# Fitting a helical minibinder to D,D-heptose 1,7-bisphosphate phosphatase

This site on bacterial D,D-heptose 1,7-bisphosphate phosphatase poses a problem of mixed chemistry. Greasy side chains such as V102 and I105 share the surface with charged and polar ones such as E65, Q69, R70 and R119, so a binder has to cover the former without stranding the latter. All structures and outcomes here are computed rather than measured, and real binding may differ.

Target sequence: MSGTRKAAFLDRDGVINIDHGYVYRWEDFEFVPGAVAAMRRLQEAGYLLVVVTNQSGIGRGMYGETDFQRLSAQLHEHLAAQGVRLAAIEHCPHLPDAQLPVYRIRCDCRKPAPGMLLRAARVLDIDLGGSVMFGDKASDIEAAQGAEVGRAFLLTPNGQGPLPELPPGLEASIAQSLAAAVDQLLTRR

Starting binder: NEDDEGDESAEEKAKRQERLRLLASELLSLVQTFAMQNLSGDDAKELRIAGGKVHERMLELIAQ

Folding the sequences together gives this model.
Amino acid sequence: MSGTRKAAFLDRDGVINIDHGYVYRWEDFEFVPGAVAAMRRLQEAGYLLVVVTNQSGIGRGMYGETDFQRLSAQLHEHLAAQGVRLAAIEHCPHLPDAQLPVYRIRCDCRKPAPGMLLRAARVLDIDLGGSVMFGDKASDIEAAQGAEVGRAFLLTPNGQGPLPELPPGLEASIAQSLAAAVDQLLTRR
Amino acid sequence: NEDDEGDESAEEKAKRQERLRLLASELLSLVQTFAMQNLSGDDAKELRIAGGKVHERMLELIAQ
Repeated sequence: MSGTRKAAFLDRDGVINIDHGYVYRWEDFEFVPGAVAAMRRLQEAGYLLVVVTNQSGIGRGMYGETDFQRLSAQLHEHLAAQGVRLAAIEHCPHLPDAQLPVYRIRCDCRKPAPGMLLRAARVLDIDLGGSVMFGDKASDIEAAQGAEVGRAFLLTPNGQGPLPELPPGLEASIAQSLAAAVDQLLTRR
Repeated sequence: NEDDEGDESAEEKAKRQERLRLLASELLSLVQTFAMQNLSGDDAKELRIAGGKVHERMLELIAQ
């Protein structure tokens, strides 16, 4: 049976925070303008908020799992203080050419594979067909399509610059930022 | 020698280690979700950090 709860799957870097490259410390974590307010609006509309993020810096040895968990805890606490509650933070530390051998795995969780979305859906009883994905890369859209998520938005990285072009074979709405995408989503319902 | 027909080949050992690494990743995900669904404040932060440390130790042991 499919799940009963709709979710908003959110890429982290470039969507929630400015992608400064391998962000793993709270002091380097800078929110994209309007992202927190957009997340609150999604929550108010009944979406579980689920972060799904490739974190290849771990496999590359640039930071560790404990660094990522510490940052994630600080993010969760900061958002909760503003009335925004993340339901899950899924990450993938793997890549085929990881510098650290224990992460050199061809896994099913690294986007564009759908594994992080499918795992969250299993654990949280998510209705994937009633859910939405927001990402700034084609791999985010492909992961959503592979998980059969009902809607996807391809965003301009960091909410700054020209609107992205959707690669052939992928289906998504286009928006400047998470805030703009949420406006589109909620006014078309 | 490199292979021992009695238990497992080097290829079989590598596949077992890969399965264990994927299992360790799954367990970490479950711990993190549990913390986010059921705990708040310092307890949640402490559990998430401890989960990461346990995970890294598991990967070290699997590599042996």

The 64-residue binder meets the target with two helices. Residues numbered 65 and above are always the target's, and mutations are always in the binder. Each variant is compared with its parent, the best design up to that point.

## R21M/N38E

R21M/N38E appears inconsequential for predicted binding. On the first helix, M21 lies against target V102 and I105 just as arginine does, and position 38 makes no lasting contact as either residue. The parent stays.

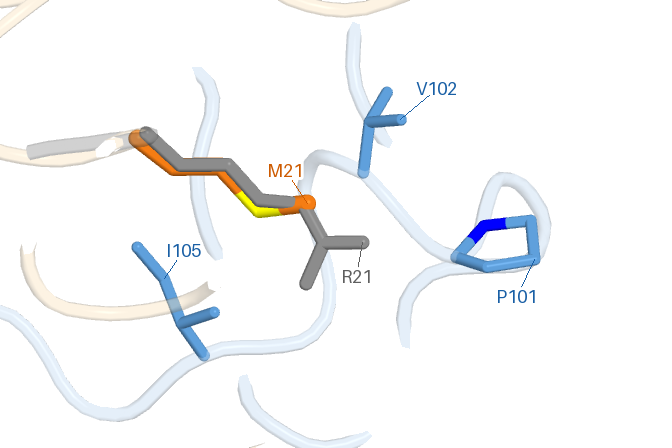
R21M near target P101, V102 and I105, with the old side chain gray, the new one orange and target residues blue. Throughout, dashed lines are the polar contacts of just the one model drawn; the text goes by what most predictions agree on, which may be fewer bonds.

## E26H/A63V

Scored against the parent, E26H/A63V is predicted to bind worse. E26, on the first helix, forms salt bridges with target R119 and R122. Histidine still rests on R119 but forms neither bridge, and E56 loses a hydrogen bond to the T66 backbone. Position 63 only grazes V102 either way, so the missing negative charge is the likelier cause.

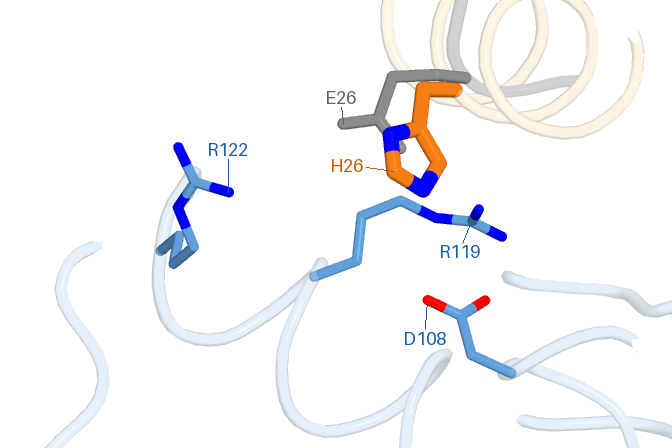
E26H beside target D108, R119 and R122.

## E56M

E56M weakens modelled binding. From the second helix, E56 hydrogen-bonds to the backbone of target E65 and T66. Methionine keeps the packing on E65 but cannot replace those bonds, and the E26 bridge to R119 also disappears. A polar tip seems useful here.

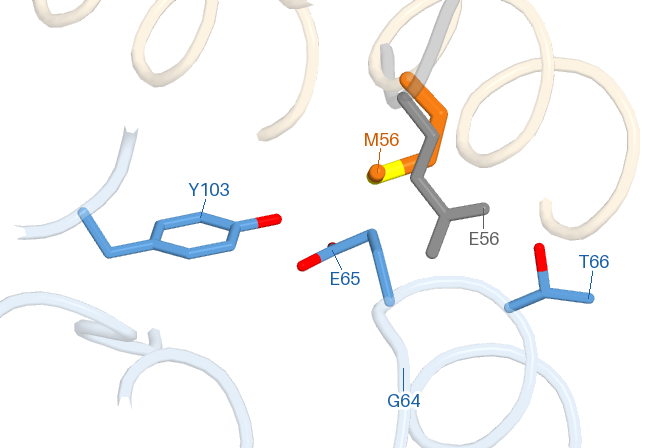
E56M beside target G64, E65, T66 and Y103.

## R21M/G52A

The predicted affinity of R21M/G52A exceeds the parent's, and both mutations carry forward. M21 again covers V102 and I105. On the second helix, G52 only brushes target E65, T66 and Q69, whereas alanine settles onto E65.

Alanine also favors a helix more than glycine does, making it the likelier contributor, though it is not tested alone. T33 loses its contact with V123 and E56 loses both backbone hydrogen bonds, so those bonds are apparently not indispensable.

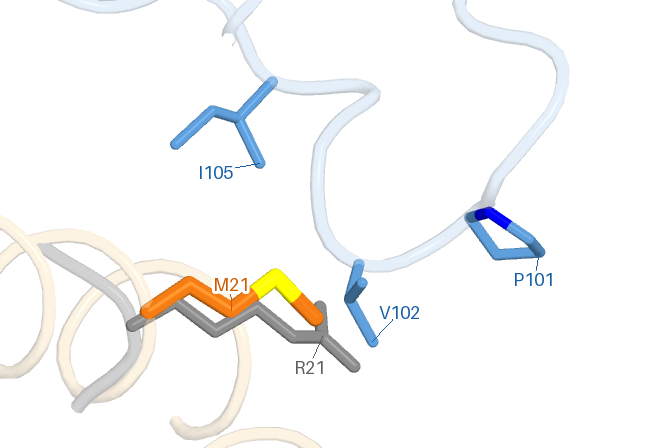
R21M against target P101, V102 and I105.

## R48M

R48M is predicted to strengthen binding greatly and becomes the parent. On the second helix, arginine hydrogen-bonds to target Q69 and lies over S72 and A73. Methionine gives up the bond but keeps the packing, while L28 and A52 gain contact with Q69, and Q32 with I89. A flexible, uncharged side chain probably lets the helices seat more closely, without the cost of partly burying a charge.

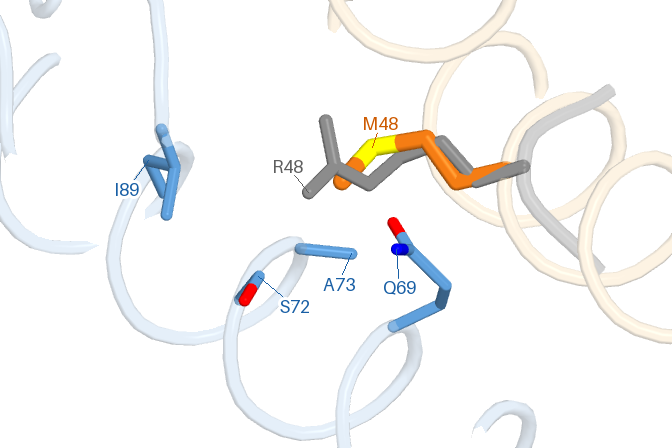
R48M among target Q69, S72, A73 and I89.

## L39F/L59F

L39F/L59F appears to make no difference to predicted binding and is set aside. Loop position 39 hardly reaches target H76 with either side chain. On the second helix, F59 covers V102 and Y103 as leucine does, so the rings add no new partners. E56 loses its hydrogen bond to T66, which the parent has regained.

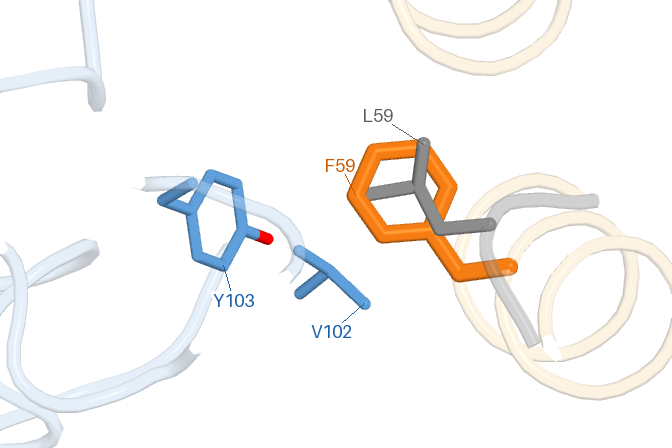
L59F against target V102 and Y103.

## E18M/I49E

E18M/I49E is judged a worse binder than the parent in the prediction. On the first helix, M18 keeps contact with target I105 but drops the hydrogen bond to the R106 backbone. On the second, E49 gains a salt bridge with R70 but loses isoleucine's packing on T66 and Q69. Contacts from L22, S29 and Q32 also go. The new charge pair seemingly cannot repay these losses, and neither mutation can be singled out.

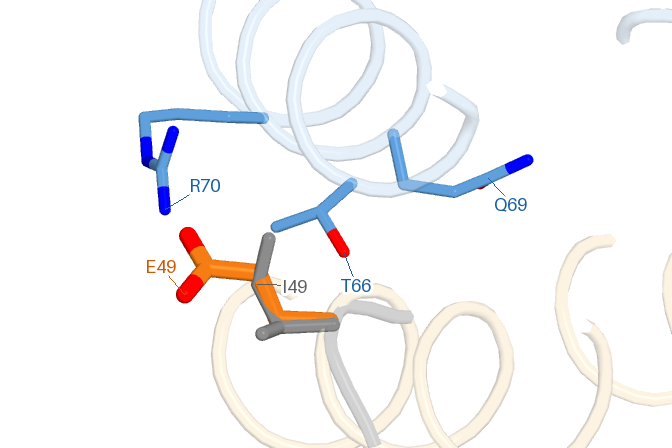
I49E beside target T66, Q69 and R70.

## M21F/A52N

M21F/A52N sharply weakens predicted binding. F21 retains V102 and I105. Asparagine hydrogen-bonds to target T66, but of alanine's snug packing on E65, T66 and Q69, only Q69 remains. L28 and Q32 lose interactions with Q69, and E18 loses its bond to R106. A plausible reading is that position 52 sits too close to the target for a larger polar group.

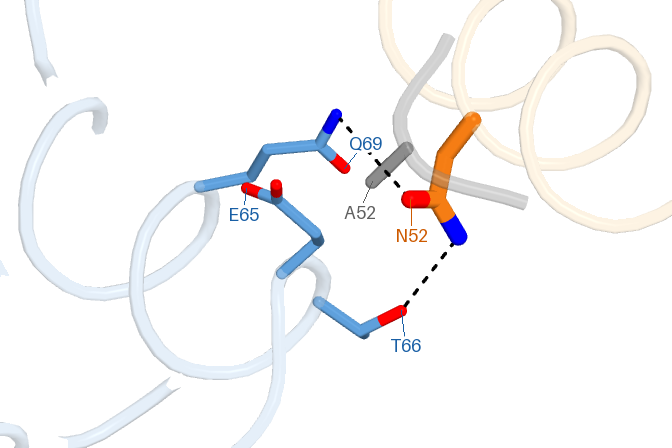
A52N against target E65, T66 and Q69.

## K53E/H55N

The computed affinity of K53E/H55N exceeds the parent's, so both second-helix mutations are kept. Position 53 only skims target T66 before and after. H55 packs on E65, whereas the smaller asparagine merely brushes E65 and Y103, and I49 loses contact with T66. The contacts do not explain the gain or show which mutation supplies it.

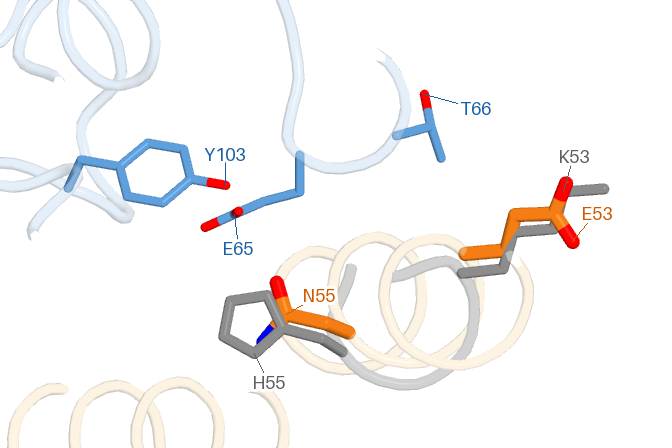
H55N and K53E near target E65, T66 and Y103.

## L22M/E53D

L22M/E53D is predicted to leave binding unchanged. Methionine takes over leucine's first-helix contacts with target I105 and C107, a like-for-like hydrophobic exchange. D53 adds a hydrogen bond to T66 with no net benefit, perhaps because water competes well for it. The parent stays.

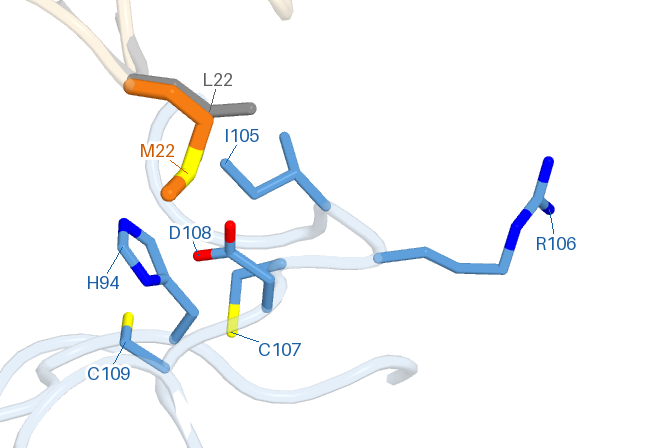
L22M near target H94, I105, R106 and C107.

## M48P

M48P appears highly detrimental to predicted binding. Proline abandons target S72 and A73 and touches Q69 instead, while Q32 loses its packing on Q69. Proline lacks both methionine's reach and the backbone NH that a helix needs, so it probably distorts the second helix as well as uncovering the patch.

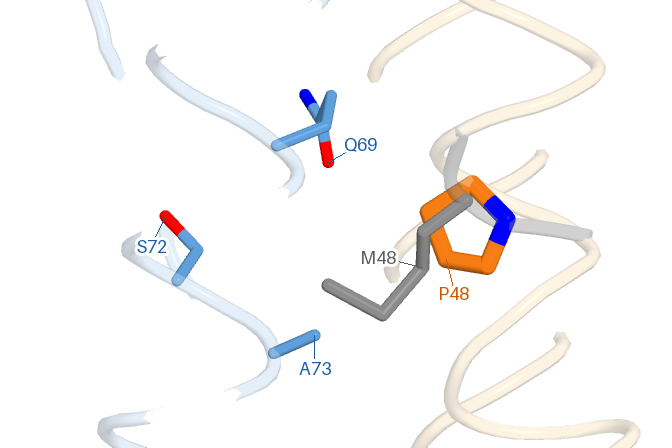
M48P near target Q69, S72 and A73.

## E18T/M21F

Against the parent, E18T/M21F is judged equivalent in predicted binding and is not kept. T18 stays on target I105 but loses glutamate's hydrogen bond and salt bridge to R106. F21 covers the usual V102 and I105, and E56 loses its hold on E65. The R106 interactions therefore look dispensable here, and the tolerance of F21 points toward A52N as the cause of the earlier drop.

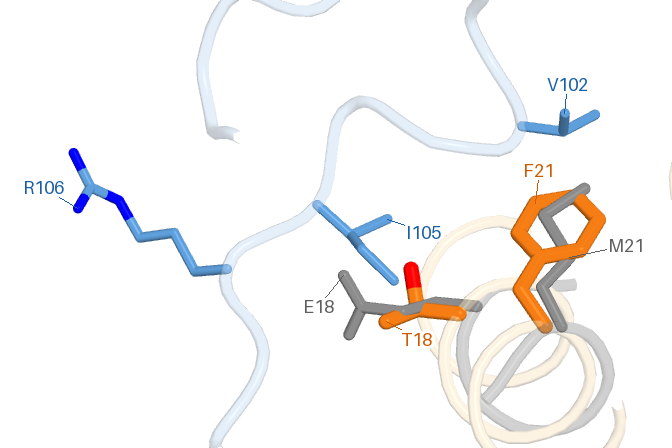
M21F and E18T beside target V102, I105 and R106.

## S25L/L59F

S25L/L59F weakens modelled binding. On the first helix, S25 only grazes target P93 and H94. Leucine reaches P93, but L22 loses C107, S29 loses its hydrogen bond to R119, and E56 stops packing on E65. F59 keeps its partners and was tolerated earlier, suggesting that bulk at 25 nudges the helix out of place.

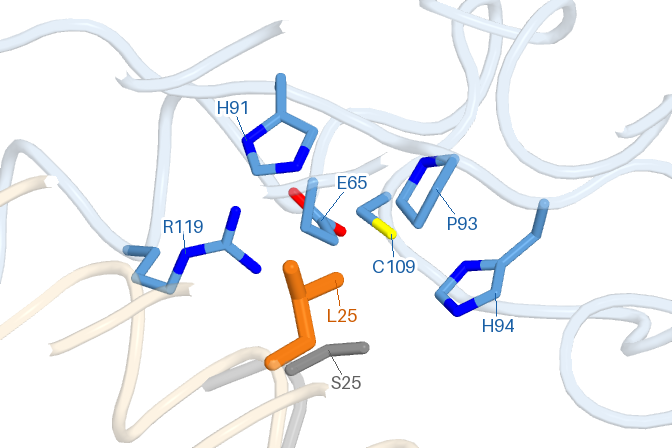
S25L near target H91, P93, H94 and R119.

## S29R/L59Q

The predicted affinity of S29R/L59Q trails the parent's. S29, on the first helix, hydrogen-bonds to both target E90 and R119. Arginine forms a salt bridge with E90 and a bond to the H91 backbone, but brings its positive charge close to R119. Q59 hydrogen-bonds to Y103 while giving up V102, and L22 loses C107. Repulsion, lost hydrophobic cover or both could outweigh the new bonds.

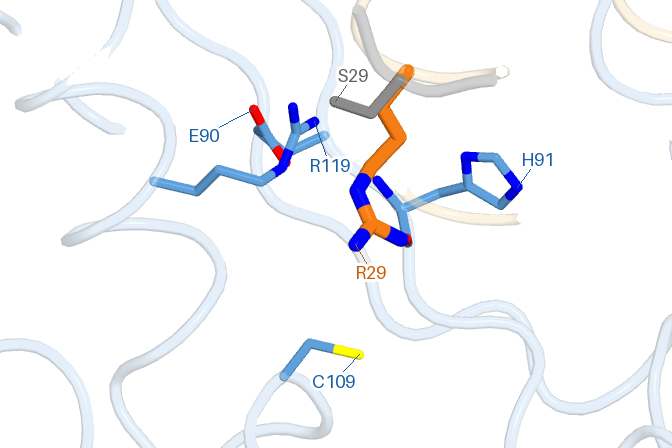
S29R among target E90, H91, C109 and R119.

## L28S/N55L

L28S/N55L is predicted to weaken binding severely. In the parent, first-helix L28 packs on target E65, while N55 lightly touches E65 and Y103. The variant cannot be placed on the target with confidence, so its contacts are unknown. Removing leucine may leave a hollow, or adding it at 55 may crowd E65.

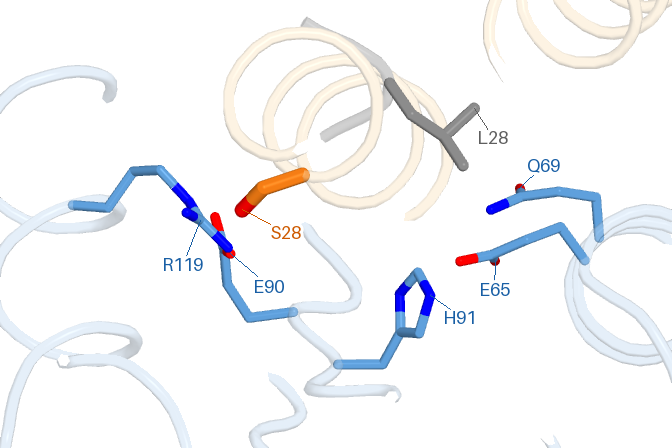
L28S, with the variant overlaid on the parent's pose, near target E65, Q69, E90, H91 and R119.

## E18W/L22Y

E18W/L22Y appears detrimental to predicted binding. W18 keeps target I105 but loses both polar links to R106. Y22 makes no lasting contact where leucine covers I105 and C107. Since the R106 links were spared without a net penalty in E18T/M21F, a poor fit of tyrosine is the likelier cause, though tryptophan's bulk may contribute.

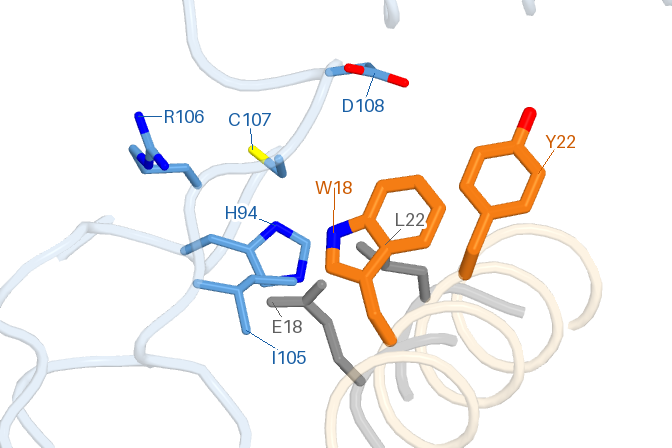
E18W and L22Y near target H94, I105, R106 and C107.

## K45E/I49V

K45E/I49V is judged equal to the parent in predicted binding and is set aside. On the second helix, E45 keeps lysine's packing on target A73 and adds a salt bridge with R70, while V49 still rests on R70. The M36 backbone also gains a hydrogen bond to H76. Once again, a bridge to R70 comes with no net gain.

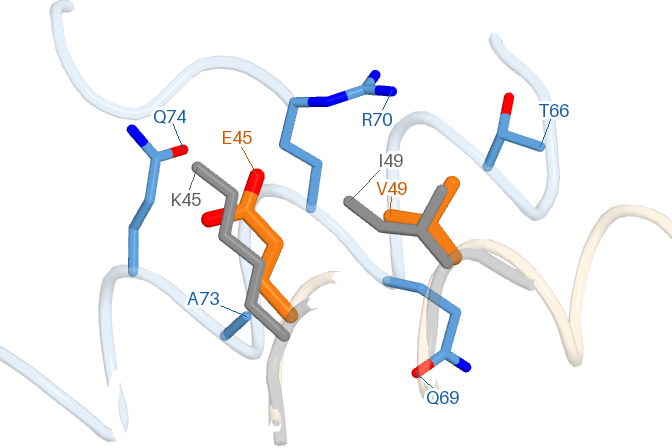
I49V and K45E near target T66, Q69, R70 and A73.

## M21F/S29T

M21F/S29T leaves predicted binding unchanged, and the parent stays. F21 again covers V102 and I105. Threonine keeps serine's packing and hydrogen bond with target R119 but drops the bond to E90. E56 loses its E65 contacts and L59 loses V102, yet the small hydroxyl-bearing substitute seems adequate.

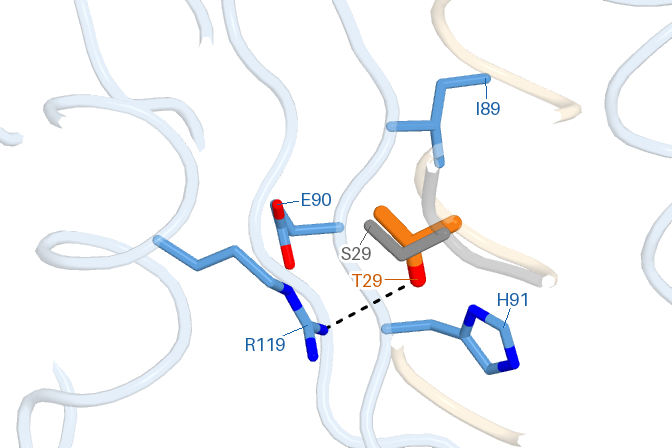
S29T beside target I89, E90, H91 and R119.

## What this target wants from a binder

The best design carries R21M/R48M/G52A/K53E/H55N. It has a confidently modelled interface and is predicted to bind far better than the starting binder.

Final binder: NEDDEGDESAEEKAKRQERLMLLASELLSLVQTFAMQNLSGDDAKELMIAGAEVNERMLELIAQ

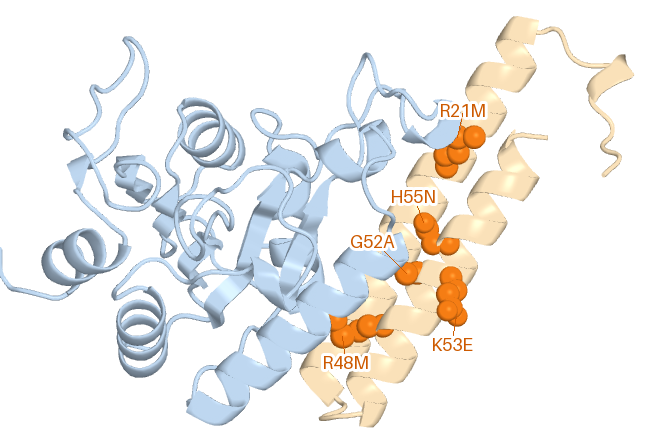
The final complex, with the target pale blue, the binder pale orange and side chains that differ from the start shown as orange spheres.

On the second helix, the predictions favor close, uncharged packing. The clearest case is methionine at 48, over target S72 and A73, followed by alanine at 52 against E65, T66 and Q69. Glutamate is preferred to methionine at 56, where it reaches the target backbone. E53 and N55 are favored as a pair, for reasons that remain unclear.

The target patch of V102, Y103, I105 and C107 suits nonpolar cover: methionine or phenylalanine at 21, leucine or methionine at 22, and leucine or phenylalanine at 59. Around R119 and R122, the predictions favor an acid at 26 and a small hydroxyl at 29. L28 looks worth keeping, although most of these preferences rest on paired mutations. Q32, M36 and Q37 also carry the interface around Q69, H76 and the A87 to I89 stretch, but are never varied.

The predictions argue against proline at 48 and, less directly, against extra bulk at 25 or 52, tyrosine at 22, and a positive charge next to R119. A new hydrogen bond or salt bridge is no guarantee of better predicted binding, especially when it displaces existing packing.